Q: The target is a MerR family transcriptional regulator from Bacteroidota, possibly one domain of it: MKQEDLISIGEFCRHYSVEVSFIRALHDAELIDIIAIRDEMYVRHDQLPLLERLTRFHYDLDINLEGIEVINRLLQRIDEMQAEIIALKNKLRRFKRIEG

The starting design is a 69-residue minibinder: MSEIVRKIARKIVRLAAEMAGPVALSPEAELEFKIFFLETLIPYIRPEVQEIIREQIEEYKRQLRELES

Modelled complex:
């Protein structure tokens, strides 16, 4: 297991003043992947931005867990739309090059 | 209406705008996204904040009608 790929949940919670019970709830709702090693919890480094975002939704915006689940689905739709827009813009750019 | 409720509402409205920006192809699409986002979120936020968000949704709907006419 590559240690550089993992961030301690304990350290995350202490740093951001976040309740471990909230992180556990996110995991139970399948919103974040948690890795348990010798009774310690970790999250992959590439999931840290997502974890930070979900934490802000709860603690800064006062959104409950069910609402965070809805927002996560909407974020997935936004990512899909953004990818489609980029593809369409690339196609449109090619048309403009052909014309001119 | 407390200052905390208004502050949360402003943050939620800002979030809607932040989510719309990367994907909105036109002013109409931006308004449509914001309306959809806020309407979808309504059931999951505090009731006091819901009232402010509903007012914002109606304002966006008025703006959208003006652009489409």
């Amino acid at each position: 297991m590559k240690q550089e790929d993992l961030i301690s949940i304990g350290e995350f919670c202490r740093h951001y003043s976040v309740e471990v019970s909230f992180i556990r709830a996110l995991h139970d709702a399948e919103l974040i992947d948690i890795i348990a090693i010798r009774d310690e919890m970790y999250v992959r480094h590439d999931q840290l931005p997502l974890l930070e975002r979900l934490t802000r939704f709860h603690y800064d915006l006062d959104i409950n867990l069910e609402g965070i689940e809805v927002i996560n689905r909407l974020l997935q739709r936004i990512d899909e739309m953004q990818a489609e827009i980029i593809a369409l813009k690339n196609k449109l750019r090619r048309f403009k090059r052909i014309e001119g | 209406m407390s200052e905390i409720v208004r502050k949360i509402a402003r943050k939620i409205v800002r979030l809607a705008a932040e989510m719309a920006g990367p994907v909105a192809l036109s002013p109409e699409a931006e308004l449509e996204f914001k309306i959809f986002f806020l309407e979808t979120l309504i059931p999951y936020i505090r009731p006091e904040v819901q009232e402010i968000i509903r007012e914002q949704i109606e304002e966006y709907k008025r703006q959208l009608r003006e652009l489409e006419s």

How does it sit on the target?

A: Every structure and outcome here is a model's prediction, untested by experiment. On the binder's first helix, I8, K11, L15 and M19 cover target F57, L61, D62, L75 and I78. Binder loop residues V23 and L25 reach target M81, Q82 and I85. From the second helix, F33, F37 and L41 meet target I63, I71, L74 and I78, while Y44 lies against target E66, G67 and V70. Just past that helix, binder R46 forms a salt bridge with target D62.

Q: What does P to G at position 22 do?

A: Binder P22, in a loop, only grazes target Q82 and I85. The mutant ranks about the same, so the starting design remains the current lead. Glycine makes a backbone hydrogen bond to target Q82, a gain perhaps offset by a floppier loop.

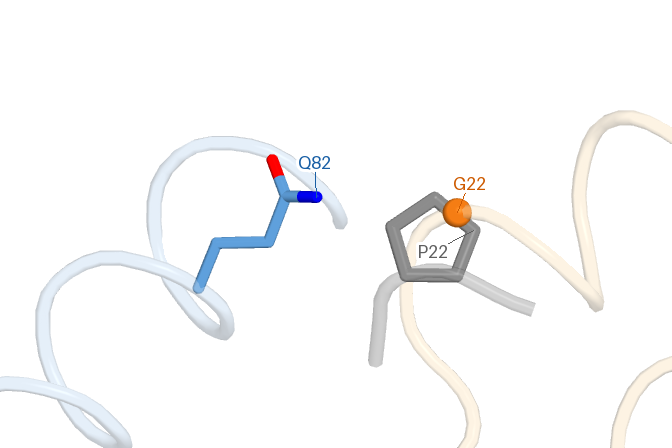
P to G at position 22 beside target Q82, with the old side chain gray, the new one orange and target residues blue. The close-ups each come from a single predicted structure, whose polar contacts are dashed; the discussion ignores those that don't recur across predictions.

Q: And Y to F at position 44?

A: Binder Y44 rests on target E66, G67 and V70. The ranking hardly moves, and the substitution is not kept. Phenylalanine retains those neighbours and adds target N64, including a hydrogen bond between backbones. The tyrosine hydroxyl seems dispensable here.

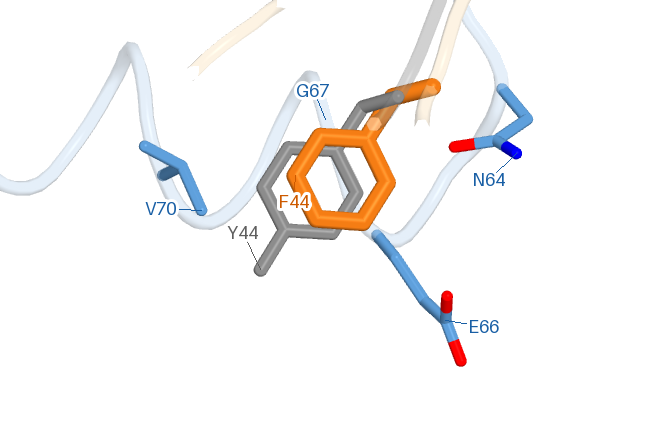
Y to F at position 44, with target N64, E66, G67 and V70.

Q: What about R to E at position 46?

A: Binder R46 lies against target D62 and pairs with its charge. This mutant ranks worse. It has no reliable placement on the target, but swapping an attraction for two neighbouring negative charges is a likely cause.

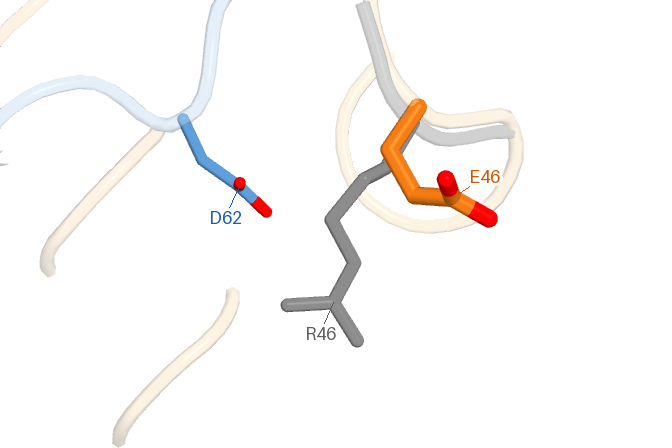
R to E at position 46, overlaid on the earlier pose beside target D62.

Q: And R to Y at position 46?

A: The same salt bridge to target D62 is at stake. The result is a poorer predicted binder, with an uncertain pose. Since neutral tyrosine also falls short, losing the positive charge probably matters even without repulsion.

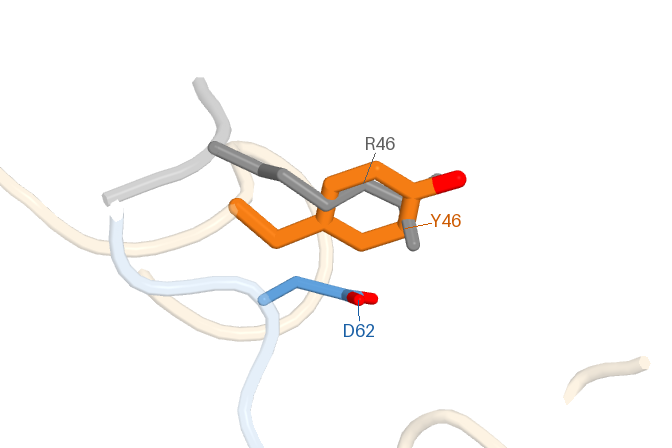
R to Y at position 46, near target D62.

Q: How does V to T at position 49 fare?

A: Binder V49, on the third helix, has no consistent contact with the target. The mutant ranks better and becomes the current lead. Threonine makes no lasting contact either, though binder M19 now reaches target I71. The effect may be indirect, and the local contacts do not explain it.

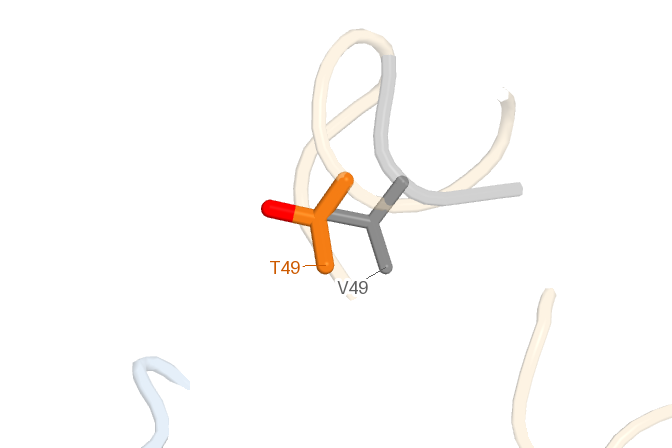
V to T at position 49, with no target residue close enough to draw.

Q: What happens with L to K at position 25?

A: In the current lead, binder loop residue L25 just brushes target I85. With lysine, the design ranks far worse and cannot be placed with confidence. So light a contact hardly accounts for that; leucine may also help shape the loop in a way a charged side chain cannot.

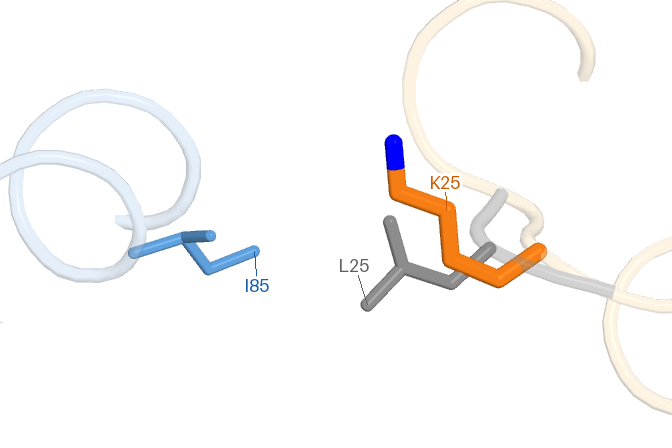
L to K at position 25, near target I85.

Q: What about M to R at position 19?

A: Binder M19 extends from the first helix among target I71, L74, L75 and I78. This is a far poorer predicted binder, with no dependable pose. Flexible, nonpolar methionine suits such a patch, whereas arginine would probably bury a charge among hydrocarbon side chains.

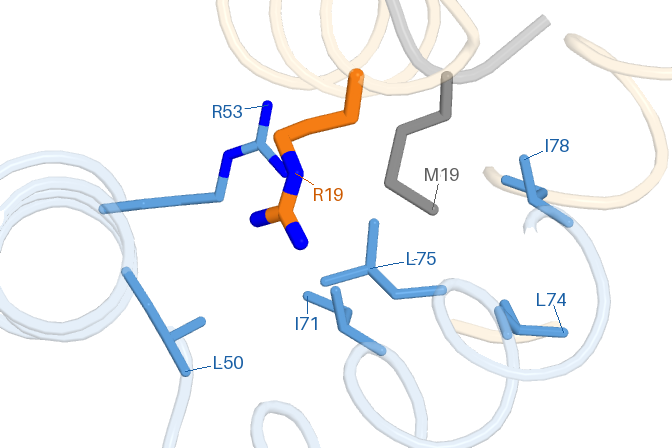
M to R at position 19, overlaid on the earlier pose near target I71, L74, L75 and I78.

Q: Suppose P to E at position 22 comes with Y to F at position 44?

A: Binder P22 now leans on target Q82. Binder Y44 touches target N64, E66, G67 and V70, with a backbone hydrogen bond to N64. The pair ranks far worse, and its placement is unclear. Phenylalanine alone is tolerated in the starting design, so suspicion falls on glutamate replacing the rigid proline, although that substitution is not isolated.

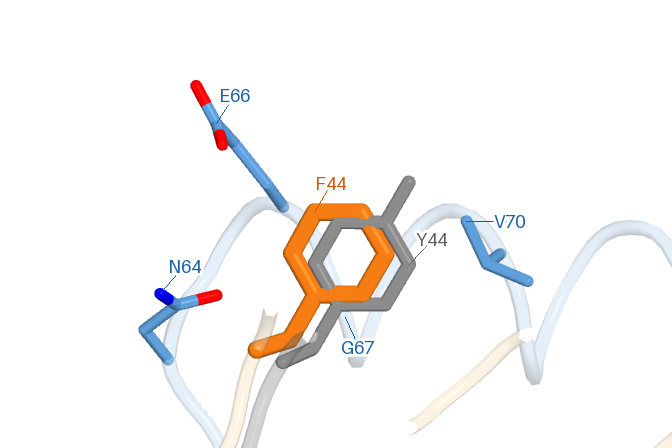
Y to F at position 44, beside target N64, E66, G67 and V70.

Q: And G to A at position 21 with Y to H at position 44?

A: Binder G21 ends the first helix without a stable target contact, while Y44 sits against target N64, E66, G67 and V70. This mutant is a better predicted binder, and both substitutions join T49 in the current lead. Histidine keeps the backbone bond, adds another hydrogen bond to target N64, and still touches E66 and G67, though not V70. Alanine gains no contact but may steady the helix. Either or both could be responsible.

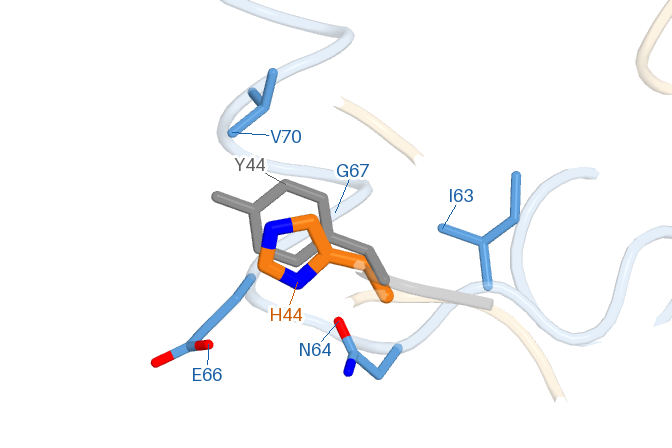
Y to H at position 44, with target I63, N64, E66, G67 and V70.

Q: What of I to F at position 45 with R to G at position 46?

A: In the loop after the second helix, binder I45 skims target D62 and I63, and R46 holds its salt bridge to D62. Together the substitutions rank far worse, leaving no trustworthy pose. Glycine cannot pair with the charge, and phenylalanine may crowd the loop, but their effects cannot be separated.

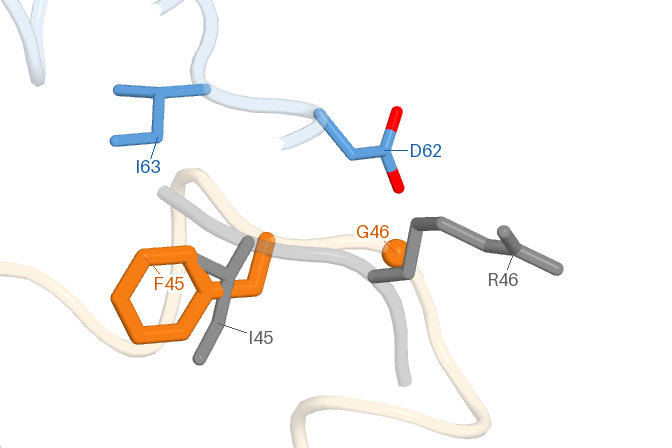
I to F at position 45 and R to G at position 46, near target D62 and I63.

Q: What does P to G at position 22 do in the current lead?

A: Here binder P22 rests against target I78 and Q82. This time the mutant ranks far worse. Glycine again makes a backbone hydrogen bond to target Q82, but the proline's packing is gone, and binder M19 loses target I71. Proline seems to matter more once it is seated on the target, so a substitution that is neutral in one design can be costly in another.

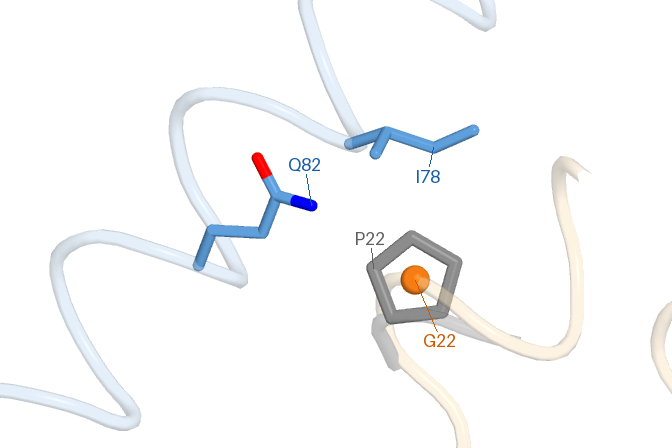
P to G at position 22, with target I78 and Q82.

Q: How about H to I at position 44?

A: Binder H44 hydrogen-bonds to target N64 and touches E66 and G67. Isoleucine gives a far poorer predicted binder whose position is unresolved. Its branched side chain cannot hydrogen-bond, and it may fit badly where the flat rings of tyrosine, phenylalanine and histidine can all sit.

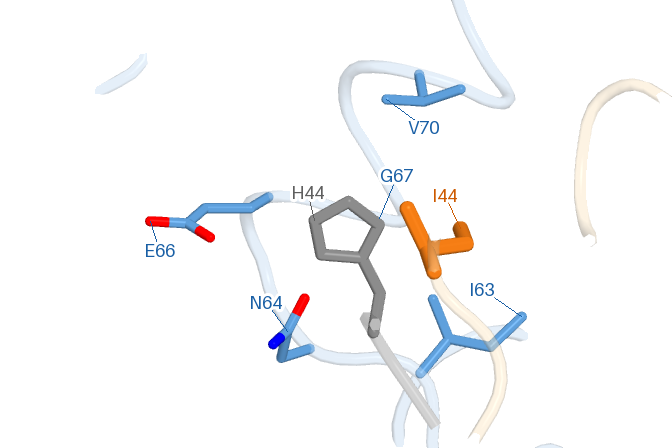
H to I at position 44, with target I63, N64, E66, G67 and V70.

Q: And M to F at position 19 with H to V at position 44?

A: Binder M19 nestles among target I71, L74, L75 and I78, while H44 bonds to target N64. The mutant ranks far worse, with no reliable structure of the complex. Valine may share isoleucine's drawbacks, and a rigid ring may not fit where methionine bends, but neither can be singled out.

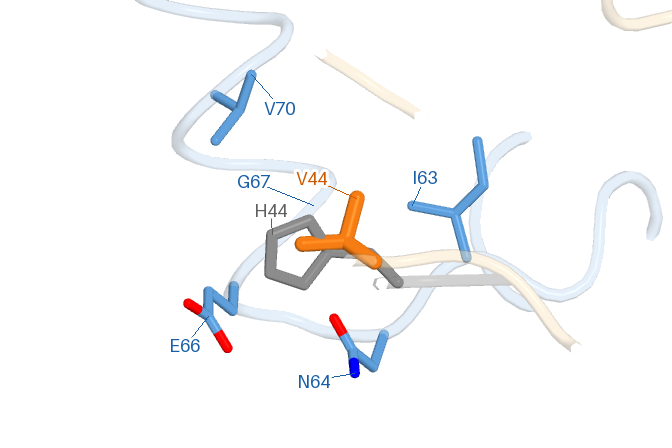
H to V at position 44, with target I63, N64, E66, G67 and V70.

Q: What comes of I to L at position 8 with F to L at position 37?

A: Binder I8, on the first helix, touches target L61, and F37, on the second, covers target I71 and L74. The combination ranks far worse. Binder L8 meets target L61 and D62, but L37 only grazes target L74, and binder L41 loses target I63. The smaller side chain at 37 plausibly leaves a gap, though position 8 may contribute too.

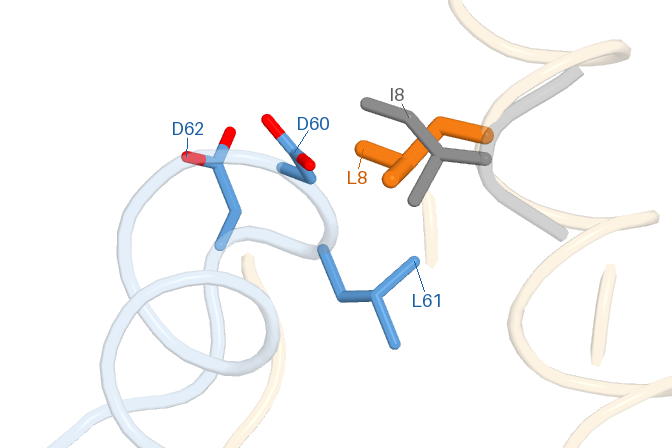
I to L at position 8, with target D60, L61 and D62.

Q: What about F to H at position 33?

A: Binder F33, on the second helix, lies against target I78. The mutant ranks better, so H33 is carried into the current lead. Histidine has no persistent target contact, which leaves the gain unexplained by contacts. A more polar ring may suit the rim of the interface, while binder M19, V23 and F37 cover target I78.

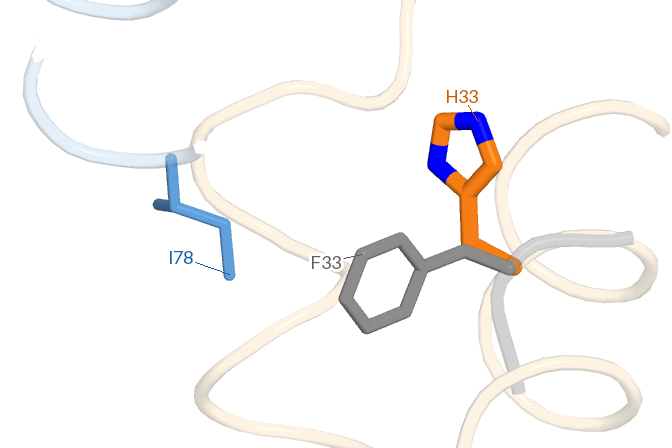
F to H at position 33, near target I78.

Q: And P to L at position 22 with R to I at position 46?

A: Binder P22 touches target Q82, and R46 pairs with target D62. The outcome is a far poorer predicted binder. Leucine meets target I78 instead, and isoleucine touches D62 without a salt bridge. Binder H44 gains target V70 and a hydrogen bond to the G67 backbone, but no longer packs against N64. These new contacts apparently cannot replace the charge pair, the proline or both.

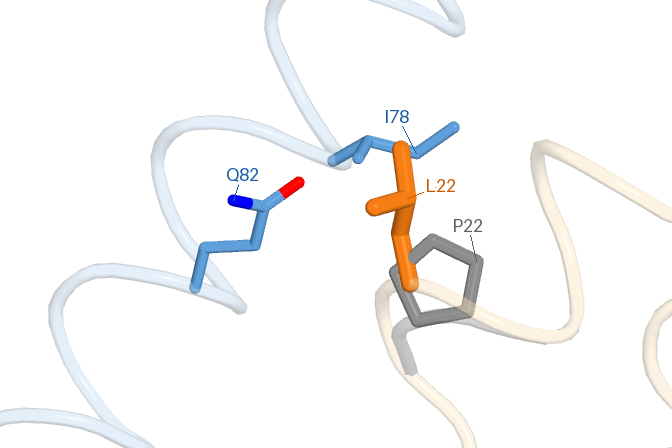
P to L at position 22, with target I78 and Q82.

Q: How does I to Y at position 8 fare with F to R at position 37?

A: Binder I8 contacts target L61, and F37 lies across target L74 and I78. This mutant ranks far worse, and its pose is in doubt. Arginine would bring charge to a nonpolar surface and tyrosine may be too bulky; either could account for the drop.

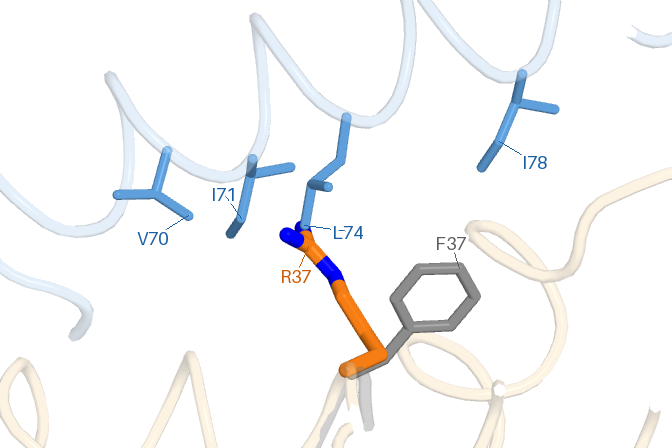
F to R at position 37, overlaid on the earlier pose near target V70, I71, L74 and I78.

Q: Which design is best overall?

A: It carries G to A at position 21, F to H at position 33, Y to H at position 44 and V to T at position 49. It ranks far better than the start, with a confidently predicted interface. Its sequence is: MSEIVRKIARKIVRLAAEMAAPVALSPEAELEHKIFFLETLIPHIRPETQEIIREQIEEYKRQLRELES

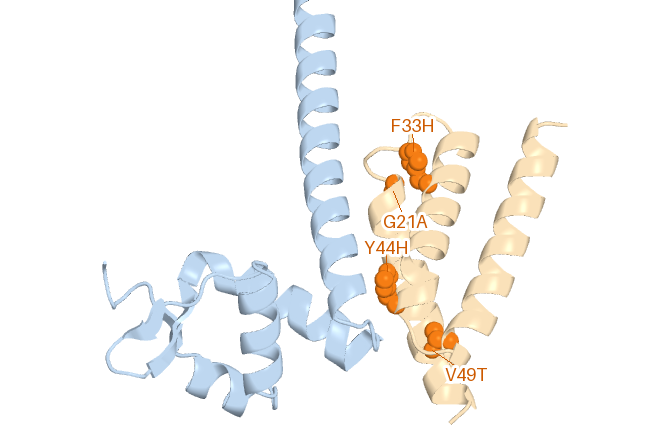
The final complex, with the target pale blue, the binder pale orange and side chains that differ from the start as orange spheres.

Q: What does this target want from a binder?

A: The predictions favor nonpolar cover for its hydrophobic helical surface. Binder I8, K11, I12 and L15 lie over target F57 and L61, while binder M19, V23, F37 and L41 cover target I71, L74, L75, I78 and M81. Flexible methionine at 19 and a large aromatic ring at 37 appear to suit, though the evidence at 37 comes only from paired substitutions.

Beside that surface, they favor polar partners: arginine at binder position 46 for target D62, and a ring at 44, with histidine able to hydrogen-bond to target N64. Proline at binder position 22 is preferred once it sits against target Q82. Binder A21, H33 and T49 accompany better rankings without steady contacts of their own.

The predictions argue against positive charge at binder positions 19 and 25, and probably 37, against branched aliphatic side chains at 44, and against giving up the seated proline or the salt bridge.